User: The target is a cupredoxin domain-containing protein from an unclassified Haladaptatus, possibly just one domain of it: MVQTTTRRRLLQSSGLLFVAATAGCTGGGSDDGGGDGAPAASFTLGGETSGWQGQSPDEIAETTNPTLQLTAGETYELTWENLDGMEHELIIEDGNGSELEATESNDEKGATESITFEATSEMASYYCEYHPEQMRGSVEVSEE

The starting binder is a nanobody: EVQLVESGGGLVQAGGSLRLSCVASGIIIDDDNMAWYRQPPGNERDWVATIIKGKTAYADSVKGRFTVSRDNAKNTLYLQMNSLEPEDTATYYCWDHKNDIWGQGTLVTVSS

In silico complex, binder last:
Amino acid sequence: MVQTTTRRRLLQSSGLLFVAATAGCTGGGSDDGGGDGAPAASFTLGGETSGWQGQSPDEIAETTNPTLQLTAGETYELTWENLDGMEHELIIEDGNGSELEATESNDEKGATESITFEATSEMASYYCEYHPEQMRGSVEVSEE
Amino acid sequence: EVQLVESGGGLVQAGGSLRLSCVASGIIIDDDNMAWYRQPPGNERDWVATIIKGKTAYADSVKGRFTVSRDNAKNTLYLQMNSLEPEDTATYYCWDHKNDIWGQGTLVTVSS
Repeated sequence: MVQTTTRRRLLQSSGLLFVAATAGCTGGGSDDGGGDGAPAASFTLGGETSGWQGQSPDEIAETTNPTLQLTAGETYELTWENLDGMEHELIIEDGNGSELEATESNDEKGATESITFEATSEMASYYCEYHPEQMRGSVEVSEE
Repeated sequence: EVQLVESGGGLVQAGGSLRLSCVASGIIIDDDNMAWYRQPPGNERDWVATIIKGKTAYADSVKGRFTVSRDNAKNTLYLQMNSLEPEDTATYYCWDHKNDIWGQGTLVTVSS
């Protein structure tokens, strides 16, 4: 049976009616706490039950369970594509096994999931919720 | 109490076949995400095969030689191992993801 995963809290930015004070039509401000800058890097992986497959950038391409080299305080995007149609979910954990970040899950070949996150020195590993031993890679976080 | 008990290991000549069983008690395994892992002597545990519902996946080193299956009427997971090689020597464990439990393992020794 499909395993129940922990639901992420998603902040809904819509909901309050506001009166535009300027004719400039400043648009809804992007300063509502979701205004992260462009990521320092974007990683793409393939999800297979045998292991996460590096796709981009070139430094991780064609590497199984590649080590992600991050800099503390920088923002990164991580995307994975389901390659085998098995259920997968990417989780980033600290050195004690506590979850720090997670994507949604999917079980459809070709589907993708993404997260954008700020790297912290606590990050140690990433893994699949459903295949935590063989779909596991390291996260190495350096100071700026 | 929920338990997984492996059996069917033993000494076998290279090229031979062996079928491992993992009998579950205290749970019904019909749809569970279950897997076989193995730990070669002096080495870390390696993934072998996974079954969830009707879908299966295999490590490259065993594709075409090993088959995972389950018999719901007997509440048992199987691993059929054909064309065994000395590199297949290991203690084999079954794992149930839903309950996060492992069996105690069954030793397979493949002699050349």

Where do they meet?

Expert: On the target's loops, around T49 and S50, G85 and M86, and E129 to Q134. Numbering runs sequentially along each chain, without an antibody scheme. The nanobody uses its CDR loops and framework residues Y37, R45, W47 and W102. All structures and binding outcomes here are computational estimates, and none has been measured. Each round mutates the best design so far, called the reference, and is compared with it.

User: Round 1 changes the binder's D to Y at position 31, N to K at 33 and K to R at 55. What happens?

Expert: These mutations are predicted to destabilize the complex greatly, so the starting design remains the reference. In CDR1, D31 has no steady contact, while N33 hydrogen bonds to the backbone of target Y130. In CDR2, K55 bonds to the backbone of target G85 and lies against M86. The variant has no reliable pose, so its contacts are unknown.

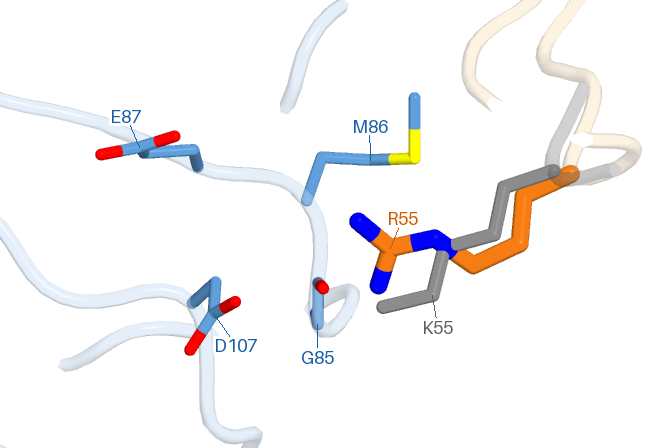
K to R at binder position 55 near target G85, M86, E87 and D107, with the old side chain gray, the new one orange and target residues blue. Only one of the repeated predictions is pictured each time, with dashes for its possible hydrogen bonds; the text counts only contacts that most of the models share.

User: Round 2 has M to N at position 34, I to L at 52 and H to L at 97.

Expert: Affinity is expected to be greatly enhanced, and this becomes the reference. In CDR2, L52 keeps the contact with target M86 and adds Y130. In CDR3, L97 gives up histidine's hydrogen bond to the target E129 backbone but rests against Y130 and P132, whose rings plausibly suit leucine. Position 34 makes no steady contact either way.

The pose also shifts: binder K53 gains a salt bridge to E87 and A57 reaches M86, while R45 loses its bridge to E133. No single mutation can take the credit.

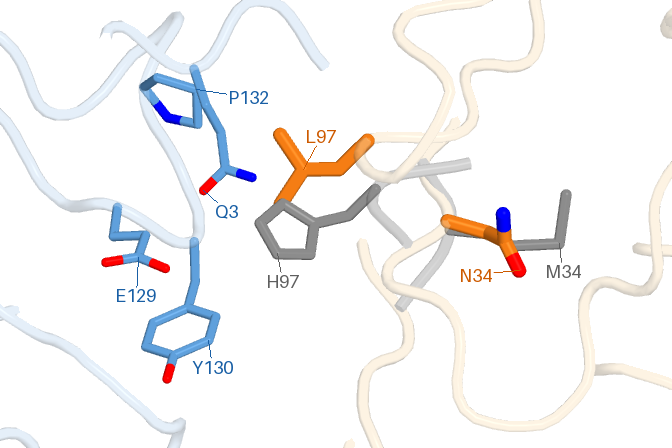
H to L at position 97 and M to N at 34, with target E129, Y130 and P132.

User: What about L to G at position 52 with K to H at 98 in round 3?

Expert: A large reduction in affinity is expected, and no pose is trustworthy. Binder K98 has no steady contact, whereas glycine removes the side chain lying against target M86 and Y130. That makes position 52 the likelier cause, though it is not isolated.

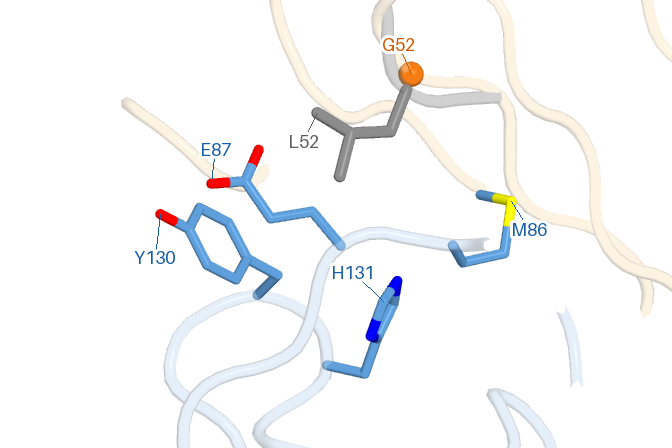
L to G at position 52, with target M86, E87, Y130 and H131.

User: Round 4 pairs T to S at position 50 with K to R at 55.

Expert: The pair is predicted to destabilize the complex severely, leaving its geometry uncertain. Binder T50, in CDR2, only grazes target T49, M86, H131 and Q134. K55 now bonds to the backbones of G85 and D107 and forms a salt bridge with D107. Arginine keeps the charge, but its broad, flat tip may not fit where lysine's compact amine does.

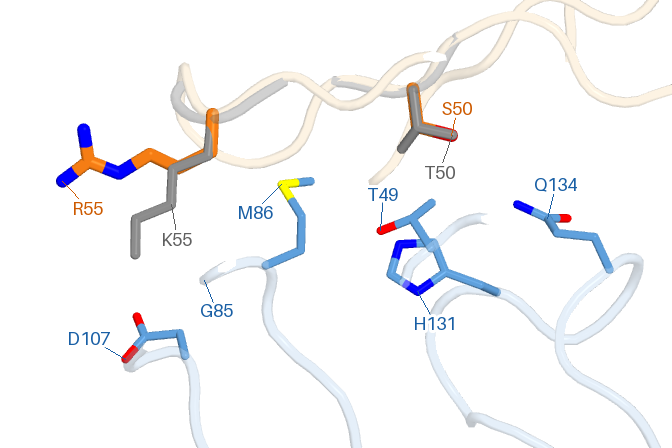
K to R at position 55 and T to S at 50, with target T49, G85, M86 and D107.

User: And round 5, with T to W at position 50, L to I at 52 and K to R at 98?

Expert: Together they are expected to reduce affinity sharply, with no dependable pose. Tryptophan may crowd the space beside target M86 and H131. Isoleucine restores the starting residue at 52, which contacted M86 but not Y130, and binder K98 has no steady contact to lose.

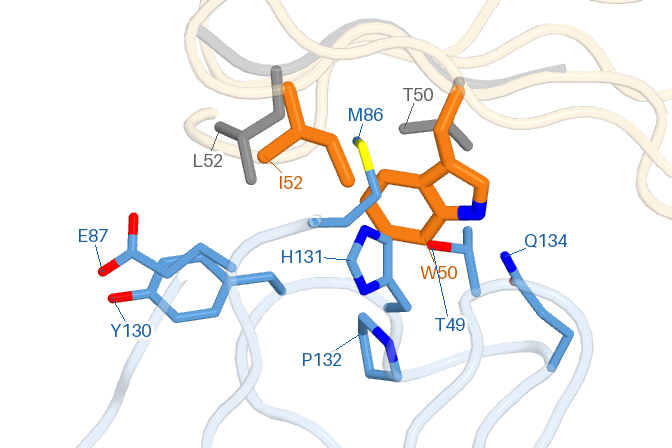
T to W at position 50 and L to I at 52, with target T49, M86, Y130 and H131.

User: Round 6 is T to R at position 50.

Expert: This mutation alone is predicted to destabilize the complex greatly, and the binder cannot be placed with confidence. Threonine's light contacts evidently do not mean there is room to spare. A long, charged side chain probably fits poorly among target T49, M86, H131 and Q134.

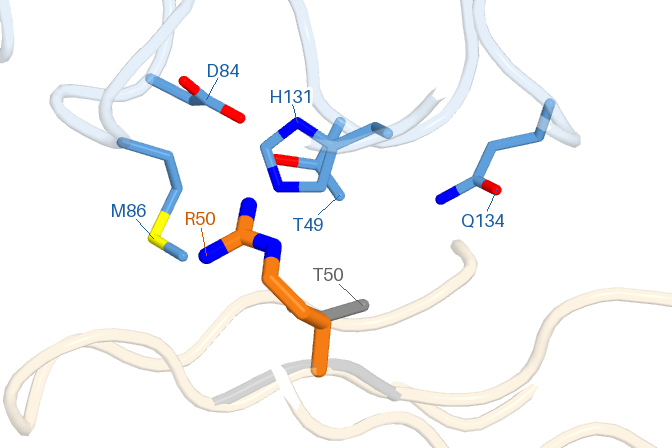
T to R at position 50, with target T49, M86, H131 and Q134.

User: How does round 7 fare, with K to L at position 53, T to V at 56 and A to I at 57?

Expert: Expected affinity falls steeply, and no credible pose emerges. Leucine cannot keep binder K53's salt bridge to target E87. T56 only brushes M86, but A57 sits against T49 and M86, where isoleucine could be too bulky. Any of these CDR2 mutations may contribute.

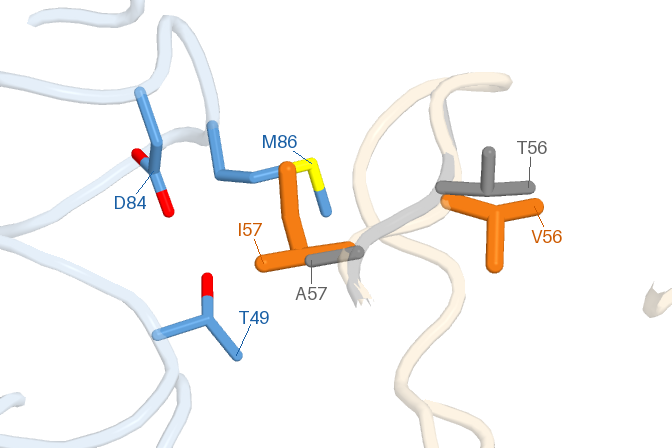
A to I at position 57 and T to V at 56, with target T49, D84 and M86.

User: Round 8 combines T to R at position 50, L to F at 52 and K to R at 55.

Expert: Strong destabilization is predicted, without a reliable pose. All these mutations enlarge side chains around target M86. Arginine at 50 is already damaging by itself, so this says little about the others.

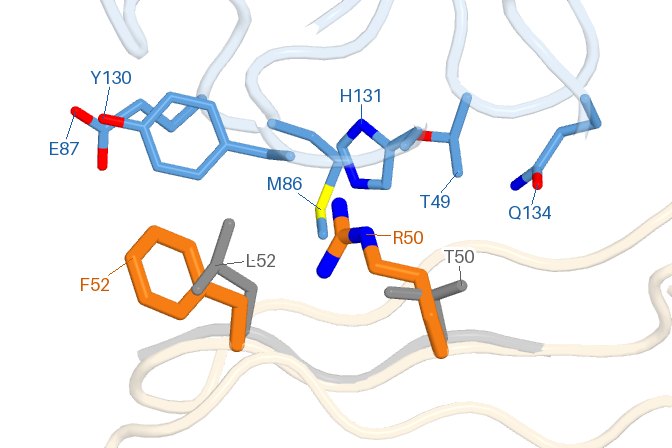
T to R at position 50 and L to F at 52, with target T49, M86, Y130 and H131.

User: In round 9, it is L to T at position 52, K to L at 55 and L to E at 97.

Expert: This set is expected to reduce affinity heavily, and its pose is unresolved. Threonine offers target M86 and Y130 less nonpolar surface, and leucine cannot reproduce binder K55's polar bonds. Glutamate replaces a hydrophobic contact with Y130 and P132 and may be repelled by nearby target E129.

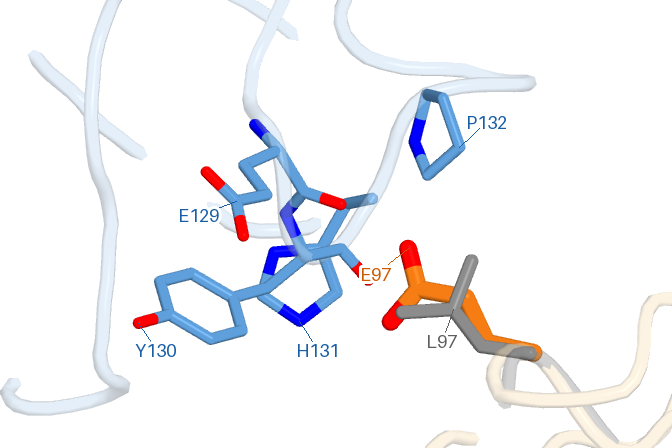
L to E at position 97, with target E129, Y130, H131 and P132.

User: Round 10 tries I to L at both positions 29 and 101.

Expert: The mutations are predicted to stabilize the complex, and both carry forward into a new reference. Neither position, in CDR1 and CDR3 respectively, touches the target steadily before or after. Contacts do not explain the gain, though an effect on loop shape is possible.

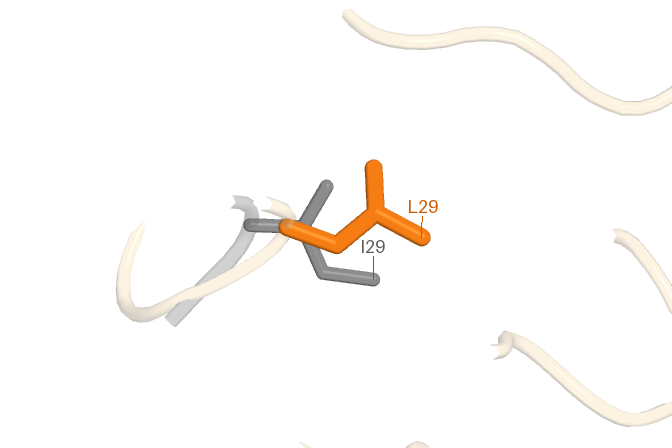
I to L at position 29, with no target residue close enough to draw.

User: What comes of round 11, with L to Q at position 52, K to T at 53 and L to A at 97?

Expert: Affinity is expected to stay about the same, so the reference stands. Binder Q52 keeps target M86 and trades the Y130 contact for a hydrogen bond to H131. T53 loses the E87 salt bridge, A97 loses Y130 and P132, and A57 leaves M86, but R45 regains its bridge to E133. The gains may offset the losses, suggesting that L52, K53 and L97 are not indispensable.

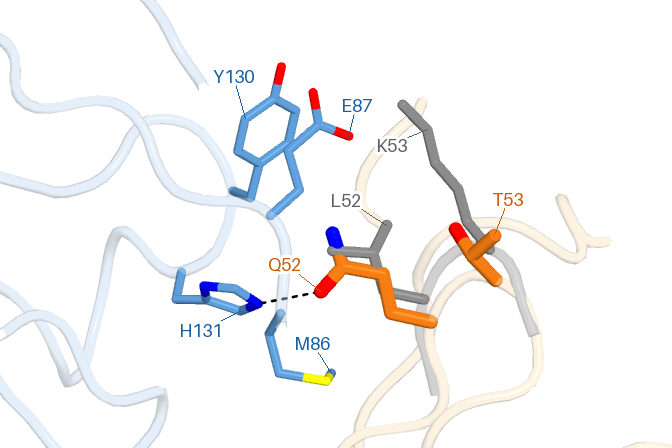
L to Q at position 52 and K to T at 53, with target M86, E87, Y130 and H131.

User: Round 12 brings T to Y at position 50, L to F at 52 and A to V at 57.

Expert: The prediction is a greatly destabilized complex. Binder Y50 presses against target T49 and H131, F52 contacts M86, E87 and D107 but not Y130, and V57 keeps T49 and M86. The pose shifts, perhaps to accommodate the bulk. R45 bridges to E133, but N33 loses its bond to Y130, Y37 its contact with E133, and K53 its bridge to E87.

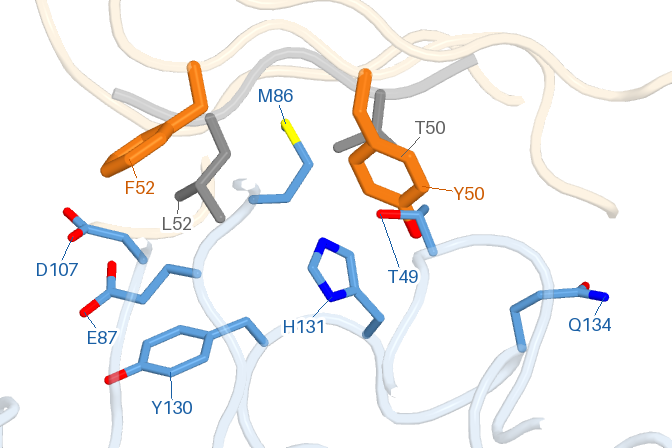
L to F at position 52 and T to Y at 50, with target T49, M86, E87 and H131.

User: For round 13, take K to L at position 53 and K to R at 55.

Expert: These are expected to reduce affinity greatly, with no convincing pose. Binder K53's bridge to target E87 can be spared in round 11, so suspicion falls more on disturbing K55's bonds to the G85 and D107 backbones. Leucine at 53 could still be harmful itself.

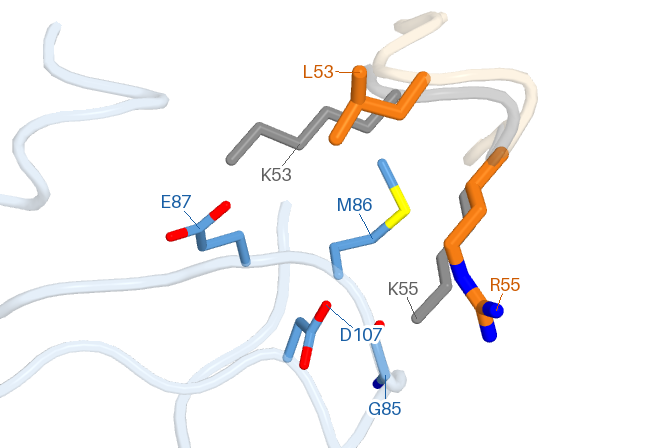
K to R at position 55 and K to L at 53, with target G85, M86, E87 and D107.

User: Round 14 makes T to I at position 50, L to E at 52 and L to S at 97.

Expert: A large loss of stability is predicted for the complex. Binder E52 touches target M86 and bonds to H131, as glutamine does, while I50 skims T49 and M86, and S97 makes no steady contact. The pose moves, costing N33 its bond to Y130 and Y37 its hold on E133 and Q134. Compared with round 11, the bulk at 50 or a negative charge near target E87 may be responsible.

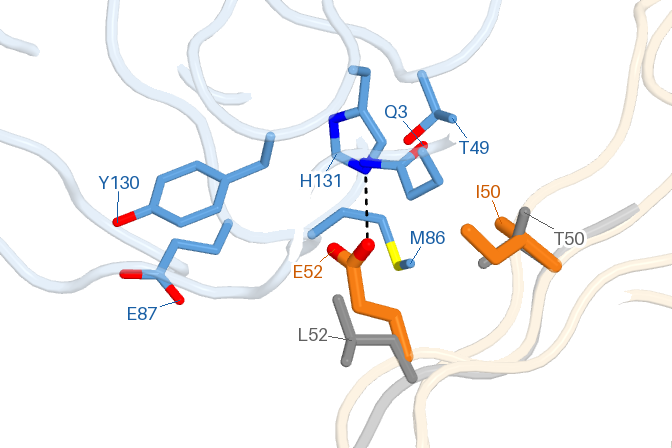
L to E at position 52 and T to I at 50, with target T49, M86, E87 and H131.

User: And N to G at position 33 in round 15?

Expert: It is expected to enhance affinity and becomes the reference. Glycine gives up the hydrogen bond to the target Y130 backbone and makes no steady contact. However, binder R45 regains its salt bridge to E133, and K53 now also lies against E87. Removing the side chain may let the surfaces settle together better.

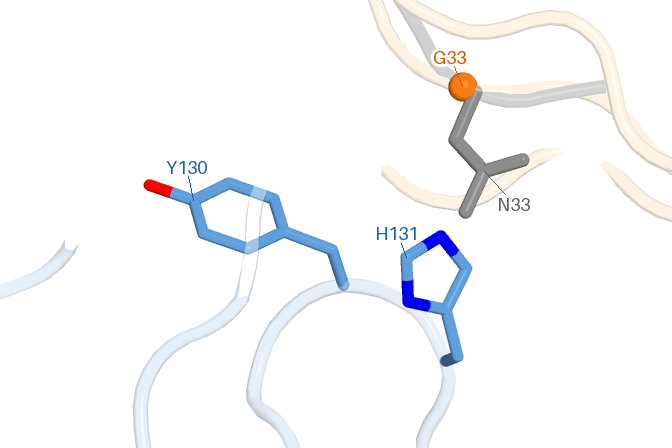
N to G at position 33, with target Y130 and H131.

User: Which design is best overall?

Expert: The round 15 design, which has a confidently modelled interface and is expected to enhance affinity greatly over the start. It carries L29, G33, N34, L52, L97 and L101: EVQLVESGGGLVQAGGSLRLSCVASGIILDDDGNAWYRQPPGNERDWVATILKGKTAYADSVKGRFTVSRDNAKNTLYLQMNSLEPEDTATYYCWDLKNDLWGQGTLVTVSS

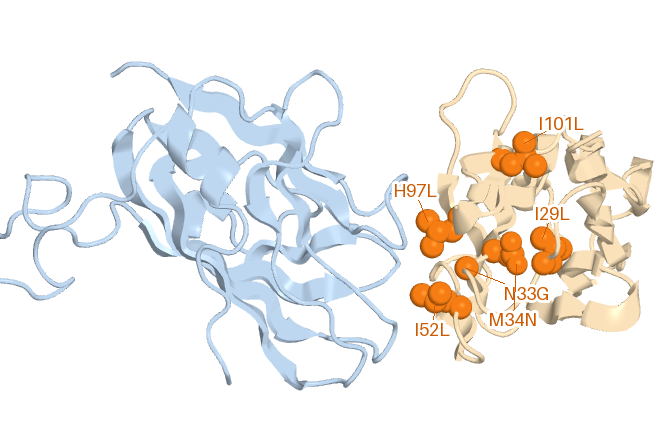
The final complex, with the target pale blue, the binder pale orange and side chains that differ from the start as orange spheres.

User: What does this target want from a binder?

Expert: The predictions favor a framework face with aromatic residues and a positive charge: Y37 on target E133 and Q134, W47 on T49, S50 and Q134, W102 on E133, and R45 bridging to E133. CDR3's W95 covers P132. None of these is mutated, so their importance is inferred from contacts.

In the loops, they favor leucines at 52 and 97 against target Y130, and lysine at 53 opposite E87, though a combination of polar and smaller replacements is tolerated. Lysine at 55 suits the G85 and D107 backbones, and small residues suit positions 33, 50 and 57. They disfavor arginine at 50 most directly. Other bulky residues at 50 or 57, glutamate at 52 or 97, and replacing K55 also look unfavorable, but only on evidence from combined mutations.